The target is a general stress protein FMN-binding split barrel domain-containing protein from Candidatus Aminicenantes.

Target sequence: MKKSCLDLIASCPDVVLTTIGDDGVPQARVMFNLRGPRYPQLQEYLRPLDGTFRYYLDTKTSSSKIRDVRSRPQASLLFCRPEIYFSLMLAGDLAVDEDPVLRRELWRPGWETYYPAGPEDPDYTILRFDSRYGRGWNGSVNYFFDLREKR

Starting minibinder: NDNEVEIEFELREAGGRVYYIFRFEFWYGDAPVELEVTYSRPANGESEESEEEFEERILRELVEILREYGGEEIARRAREQLEEILRSK

Co-folded model of the target and the binder:
């Protein structure tokens, strides 16, 4: 189960992030999947985190999702390949990651389009997503796993 | 207790079909796992499969799903319970 979910994540170019807006209404948008096929160096760099289901996202500091996160950290990530009827939602918490080394290590060439001053751009922010549980469907099985519950 | 699997079964008839609904709960490592799998057949018995053939097929499929998600021992124990569930329905 965890292996097939990790394979799904690695195959998705994008991920849908849902945050909680000011009025309590979920706010969703497409984000770059830094664990996806466009970023093979990041897949390798972040591989030690596979079992934790911890994920990172780049975003503009000025974006409304930063305000959402600072107000209410609960969020979800949706990875899906609808053509094969496979989806995984990870439910968890977002935080702004303050590690300057990580921020630089996650920077990708070409992101100057979004962050013109490069890795030091004040509008370049890394979010850290820590998973509580996952659930989804693979075309035949509805599945759920709890990452916080221990024996 | 690490190999314990809980099974809930529901048989539901609707729209001319009989639905077999299985819910499984077990541990995979330290994480609790829940699965739900649904099968259906025509209620009137008009099928290429007999009810017995249908139930034998879904049993095999469920055991394979449980082997994939829970491992050999979960699958083995679930098979015993599923055989009794299907026999006694």
């Amino acid at each position: 189960m965890k292996k097939s979910c990790l394979d799904l994540i690695a195959s998705c170019p994008d991920v849908v992030l849902t945050t909680i807006g000011d009025d309590g209404v979920p706010q969703a948008r497409v984000m770059f999947n830094l664990r996806g096929p466009r970023y093979p160096q990041l897949q390798e760099y972040l591989r030690p985190l596979d079992g934790t289901f911890r994920y990172y996202l780049d975003t503009k500091t000025s974006s409304s999702k930063i305000r959402d996160v600072r107000s209410r950290p609960q969020a979800s990530l949706l990875f899906c390949r609808p053509e094969i009827y496979f989806s995984l939602m990870l439910a968890g918490d977002l935080a702004v990651d303050e590690d300057p080394v990580l921020r630089r290590e996650l920077w990708r060439p070409g992101w100057e389009t979004y962050y013109p001053a490069g890795p030091e751009d004040p509008d370049y922010t890394i979010l850290r997503f820590d998973s509580r549980y996952g659930r989804g469907w693979n075309g035949s099985v509805n599945y759920f796993f709890d990452l916080r519950e221990k024996r | 207790n690490d190999n314990e699997v809980e099974i809930e079964f529901e048989l539901r008839e609707a729209g001319g079909r009989v639905y077999y609904i299985f819910r499984f709960e077990f541990w995979y490592g330290d994480a609790p796992v829940e699965l739900e799998v649904t099968y259906s057949r025509p209620a009137n018995g008009e099928s290429e499969e007999s009810e017995e053939e249908f139930e034998e097929r879904i049993l095999r499929e469920l055991v394979e799903i449980l082997r994939e998600y829970g491992g050999e021992e979960i699958a083995r124990r679930a098979r015993e319970q599923l055989e009794e569930i299907l026999r006694s329905k």

Every structure here, and every gain, loss or tie, is a computed estimate rather than a measurement.

## Mutant 1

What does A31G+P32V+E36D+Y69L do to the starting design? On the binder's third strand, Ala31 grazes the target, Pro32 pairs backbones with target Asp146, and Glu36 with target Asn142. Helix residue Tyr69 touches target Met1 and hydrogen-bonds to Asn138.

The mutant ranks worse and yields no reliable complex. Glycine and aspartate may weaken the strand, but no single mutation can be blamed.

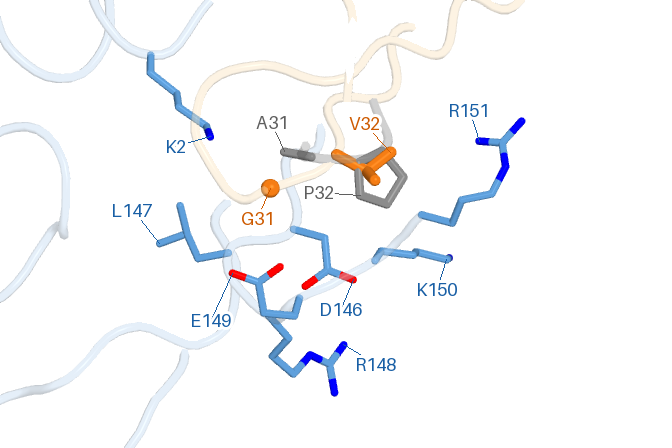
P32V and A31G near target Asp146 and Glu149, with old side chains gray, new ones orange and target residues blue. The close-ups each come from a single predicted structure, whose polar contacts are dashed; the text counts only contacts that most of the models share.

## Mutant 2

Val33, on the third strand, rests against target Met1. How does V33T fare?

Predicted affinity falls, and the binder cannot be placed with confidence. Threonine has valine's shape, so its hydroxyl may be unwelcome beside the nonpolar methionine.

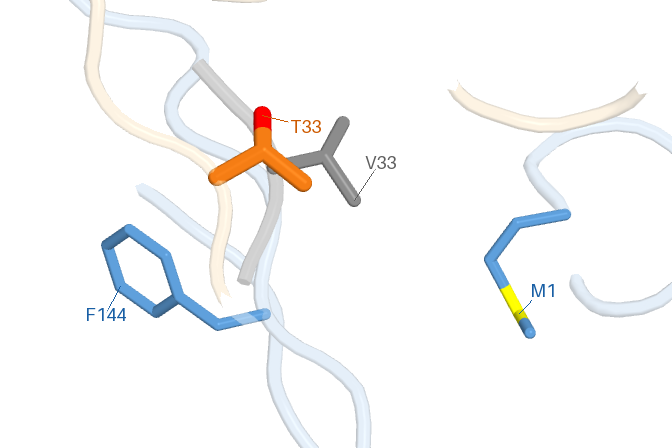
V33T with target Met1 and Phe144.

## Mutant 3

What follows from Y69R, which replaces the ring touching target Met1 and Asn138?

It is disfavored by the calculation, again without a dependable pose. A flexible, charged chain probably substitutes poorly for the ring's packing.

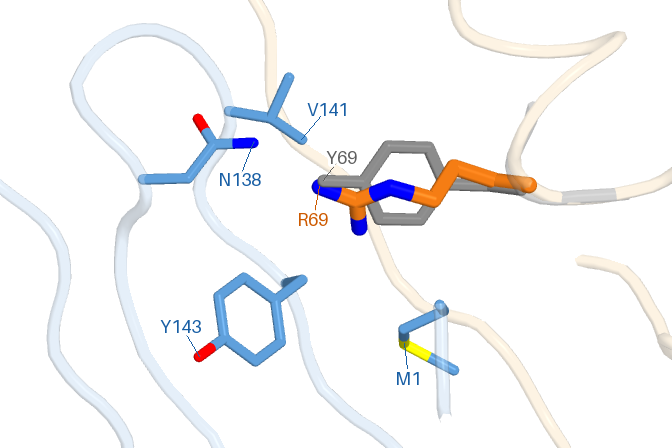
Y69R laid onto the earlier design's pose, with target Met1, Asn138, Val141 and Tyr143.

## Mutant 4

Tyr28, on the second strand, has no lasting target contact, and loop residue Gly29 only brushes target Arg151. What does Y28D+G29D bring?

Computed binding goes up, making this the best design so far. Asp28 hydrogen-bonds to the backbone of target Met1 and Lys2, while Asp29 grazes Lys2. Binder Asp30 gains salt bridges to target Lys2 and Lys150, and Trp27 reaches Lys150, though Val33 leaves Met1. An acidic turn plausibly suits these positive surroundings.

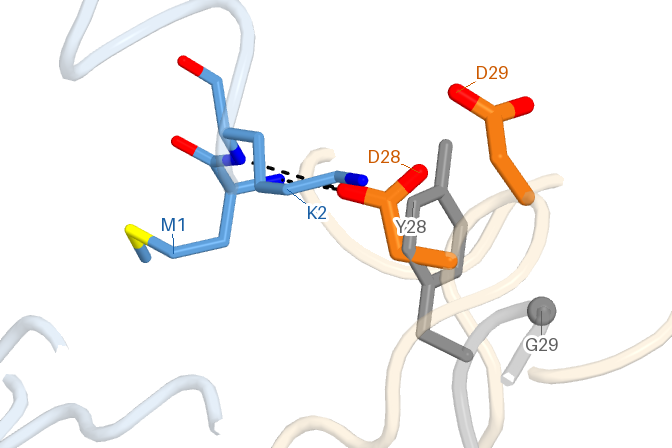
Y28D and G29D with target Met1 and Lys2.

## Mutant 5

At the binder's tip, Asn1 makes no consistent contact and Asp2 now only skims target Arg151. Does N1H+D2P matter?

The mutant ranks about level with the best design so far and is not kept. The new residues engage just as little, which likely explains the tie.

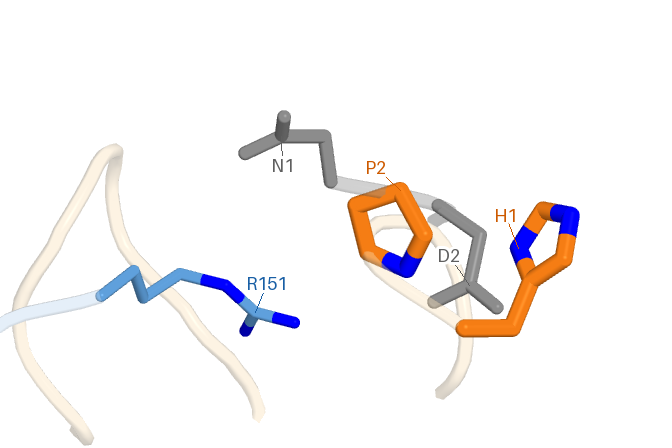
D2P and N1H with target Arg151.

## Mutant 6

Glu36 pairs its backbone with target Asn142. What is the effect of E36L?

Predicted affinity holds steady, so glutamate stays. Leucine keeps the same hydrogen bond, which needs no particular side chain.

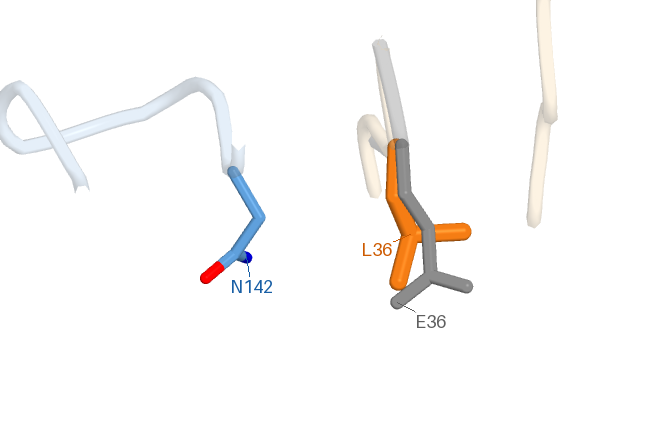
E36L with target Asn142.

## Mutant 7

Ala31 lies in faint contact with target Lys2, Asp146 and Glu149. How does A31L compare?

Predicted affinity rises sharply, and this becomes the best design so far. Leu31 packs against target Lys2 and Phe145, probably covering nonpolar surface that alanine cannot reach. Binder Asp29 gains a salt bridge to Lys2, Val33 returns to Met1, and Trp27 meets Glu149. The gain comes despite Pro32 losing target Asp146 and Asp30 losing its bridge to Lys150.

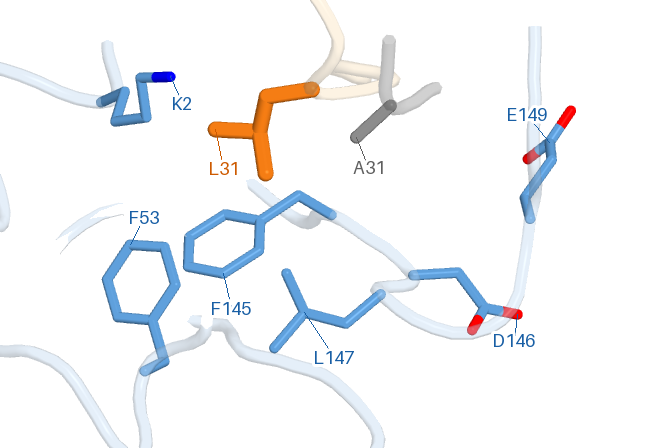
A31L with target Lys2, Phe53, Phe145 and Leu147.

## Mutant 8

Glu34 and Glu36 pair with target Phe144 and Asn142, Leu35 sits on target Val141 and Tyr143, and helix residue Ile65 touches Val141. What about E34M+L35F+E36R+I65P?

The calculation strongly disfavors it. Strand pairing survives and Phe35 adds target Met1, but Met34 stops packing on Phe144 and binder Tyr69 loses a backbone bond to Met1. Proline distorting the helix is a reasonable suspect, though it is not tested alone.

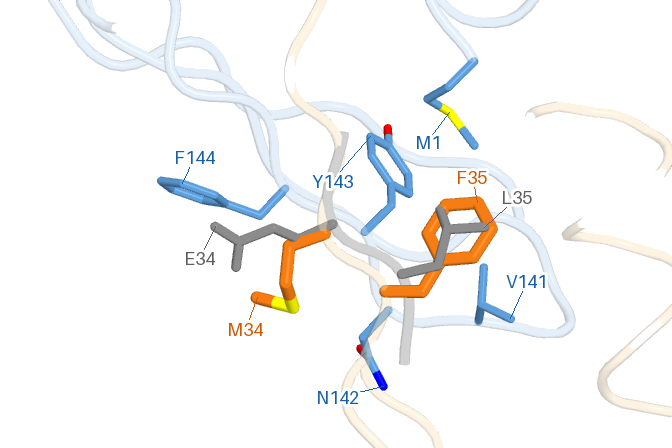
L35F and E34M with target Met1 and Val141 through Phe144.

## Mutant 9

Leu31 lies against target Lys2 and Phe145, while helix residue Glu68 grazes target Met1 and Ser4. Where does L31K+E68I rank?

It ranks far worse, with no trustworthy pose. Lysine would bring positive charge to a nonpolar spot beside target Lys2, although E68I may contribute.

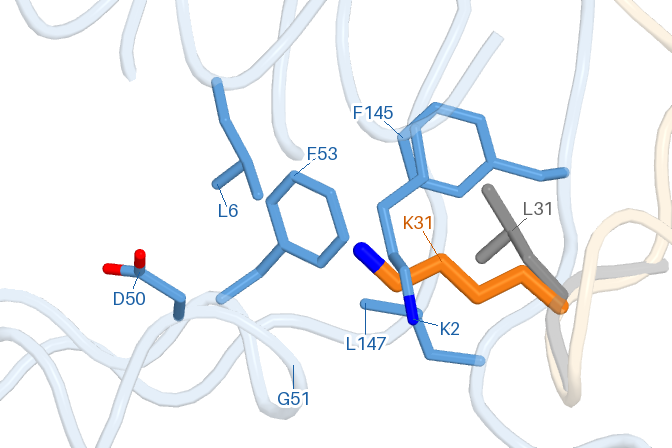
L31K laid onto the earlier design's pose, with target Lys2, Phe53, Phe145 and Leu147.

## Mutant 10

Glu34 both pairs with and leans on target Phe144. What does E34Y change?

Computed binding is essentially unchanged, and the mutant is set aside. Tyr34 keeps both contacts and binder Leu31 picks up target Met1. The ring alone seems to offer no advantage.

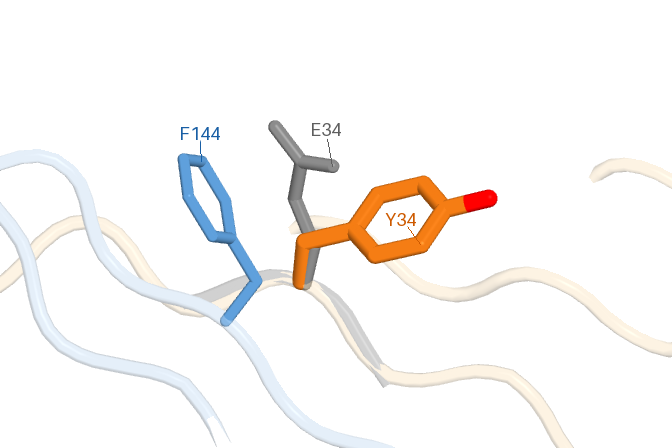
E34Y with target Phe144.

## Mutant 11

Pro32 touches target Glu149, Glu34 lies on target Phe144, and helix residues Glu55 and Ile58 have no regular target contact. How does P32K+E34Y+E55D+I58V do?

It is favored by the calculation, and all four mutations enter the best design so far. Lys32 packs on Glu149, and Tyr34 adds a hydrogen bond to it, while Asp55 and Val58 stay clear of the target. Lysine may suit that acidic neighbor. Since E34Y alone is neutral, the gain appears to need at least one of the other mutations.

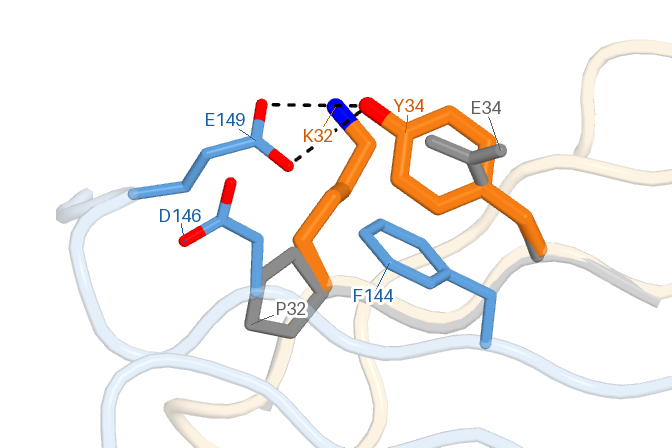
E34Y and P32K with target Phe144, Asp146 and Glu149.

## Mutant 12

Leu35 spans target Val141 and Tyr143. What happens with L35N?

Predicted affinity falls steeply. Asn35 retains only Val141, and binder Lys32 and Tyr34 both lose target Glu149. A polar amide likely fits this hydrophobic patch badly.

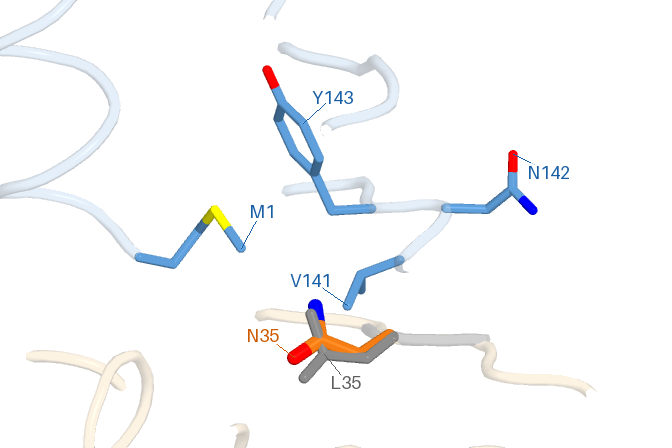
L35N with target Met1, Val141 and Tyr143.

## Mutant 13

Asp2 now forms a salt bridge with target Arg151, Tyr34 contacts target Phe144 and Glu149, Ile65 meets Val141, and Tyr69 touches Met1, Ser4 and Asn138. What does D2E+Y34H+I65F+Y69M do?

Computed binding goes down a long way. Glu2 loses the bridge, His34 loses Glu149, and Met69 loses Ser4 and Asn138. Phe65 keeps Val141, and Leu31 gains target Phe53. The scattered losses may add up.

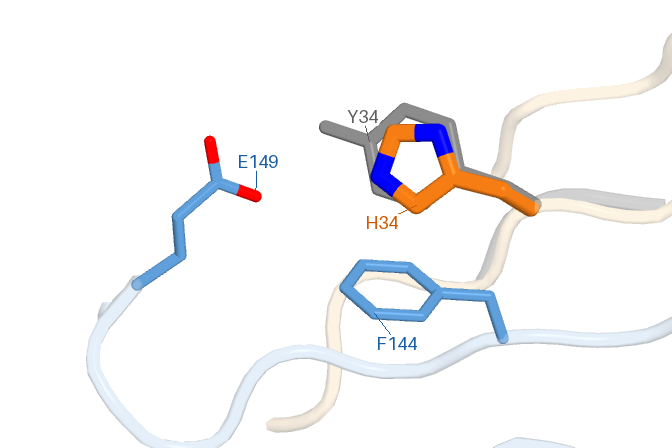
Y34H with target Phe144 and Glu149.

## Mutant 14

Asp29 binds target Lys2 and Arg151, Tyr34 lies on target Phe144, and Leu35 and Ile65 share target Val141. How does D29E+Y34N+L35S+I65S compare?

It ranks worse. Glu29 preserves its contacts, but Ser35 holds only target Tyr143 and Ser65 hardly reaches Val141. Asn34 loses target Glu149, which binder Lys32 now salt-bridges, and Tyr69 loses Ser4 and Asn138. Thinner hydrophobic packing probably costs, though the contacts do not explain why the drop is milder than with L35N.

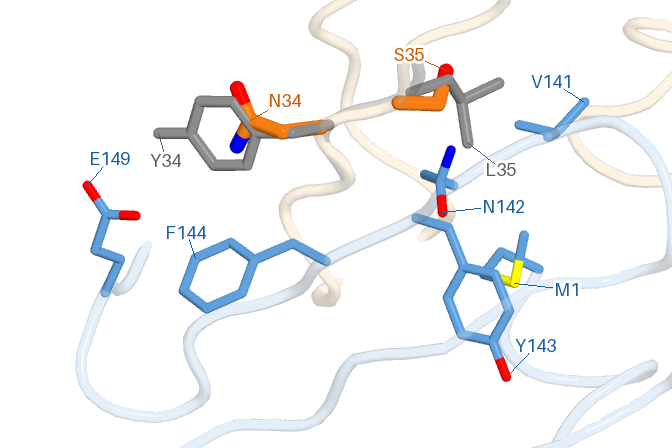
Y34N and L35S with target Val141, Tyr143, Phe144 and Glu149.

## Mutant 15

Asp2 bridges to target Arg151, and Leu31 nestles among target Lys2, Phe145 and Leu147. What is the result of D2Y+L31Y?

The mutant is heavily disfavored. Tyr2 touches Arg151 without a salt bridge, and Tyr31 loses Phe145. Because D2P is tolerated in an earlier design, a poorly fitting ring at 31 seems the likelier cause.

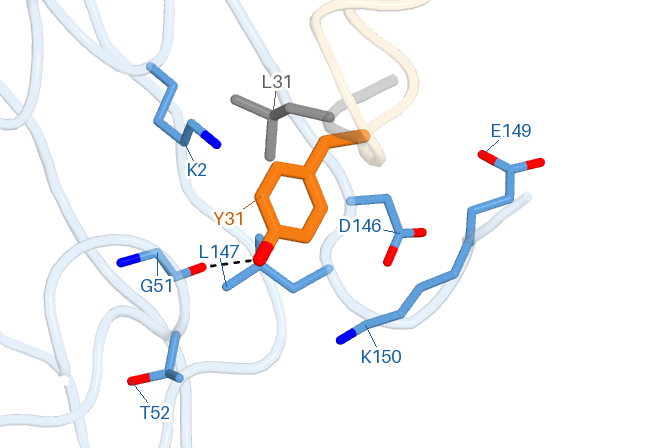
L31Y with target Lys2, Leu147 and Glu149.

## Mutant 16

Val33 touches target Met1, and Tyr34 lies on target Phe144 while hydrogen-bonding to Glu149. What does V33M+Y34F yield?

Predicted affinity stays about the same, and neither mutation is kept. Met33 adds target Phe145, and binder Asp30 gains Lys150 and Arg151. Phe34 cannot bond to Glu149, and binder Asp2 and Lys32 lose some packing. Gains and losses may cancel.

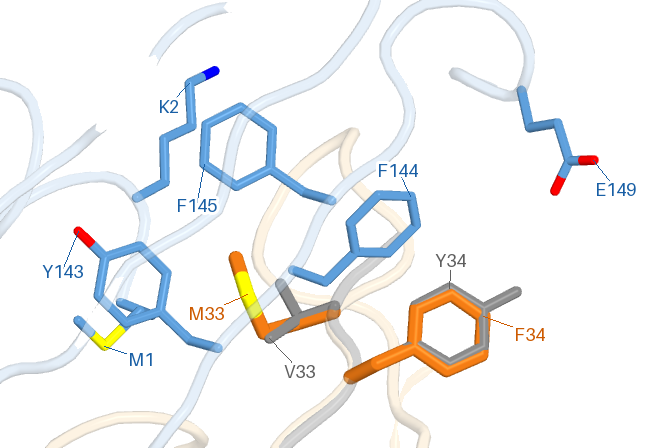
Y34F and V33M with target Met1, Phe144, Phe145 and Glu149.

## Mutant 17

How does L35Q fare in place of the leucine on target Val141 and Tyr143?

Computed binding goes down sharply. Gln35 misses Tyr143, and binder Lys32 slips off target Glu149. As asparagine behaves similarly, polarity looks more important than length.

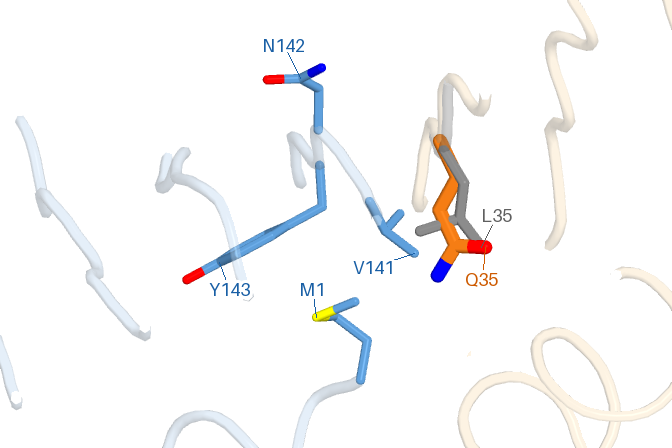
L35Q with target Met1, Val141 and Tyr143.

## Mutant 18

Asp29 and Asp30 form salt bridges with target Lys2, Leu35 covers target Val141 and Tyr143, and Tyr69 contacts target Met1, Ser4 and Asn138. What about D29A+D30I+L35M+Y69H?

It ranks much worse. Both bridges vanish, Met35 trades Tyr143 for Met1, and His69 keeps Met1 and Asn138 but loses Ser4. Removing the loop's charges plausibly hurts, though the other mutations may share the cost.

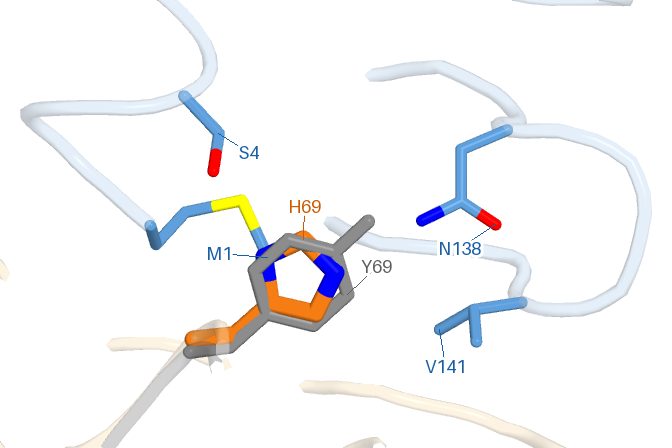
Y69H with target Met1, Ser4, Asn138 and Val141.

## What the target wants

The best design overall is mutant 11, carrying Y28D+G29D+A31L+P32K+E34Y+E55D+I58V. It ranks far better than the start and has a confidently predicted interface.

Final sequence: NDNEVEIEFELREAGGRVYYIFRFEFWDDDLKVYLEVTYSRPANGESEESEEEFDERVLRELVEILREYGGEEIARRAREQLEEILRSK

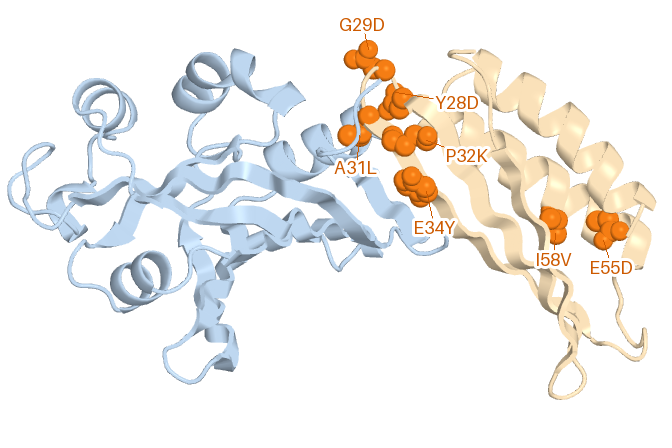
The final complex, with the target pale blue, the binder pale orange and side chains that differ from the start as orange spheres.

The predictions favor a binder strand that pairs with target Asn142 and Phe144 through positions 36 and 34, where several side chains are tolerated. The alternating positions need nonpolar ones: leucine at 31 against target Phe145 and Leu147, valine or perhaps methionine at 33 against Met1, and leucine at 35 across Val141 and Tyr143.

Around that strand, they favor aspartates at 28 to 30 facing target Met1 and Lys2, and Tyr69 against Met1 and Asn138. Binder Lys32 and Tyr34 beside target Glu149 are supported only as part of a group, and Ile65 on target Val141 is replaced only in mutants that rank worse.

The clearest mutations to avoid are polar residues at 33 or 35 and arginine at 69. Combined mutants also argue, less directly, against lysine or tyrosine at 31, proline in the helix, and stripping the loop of its negative charge.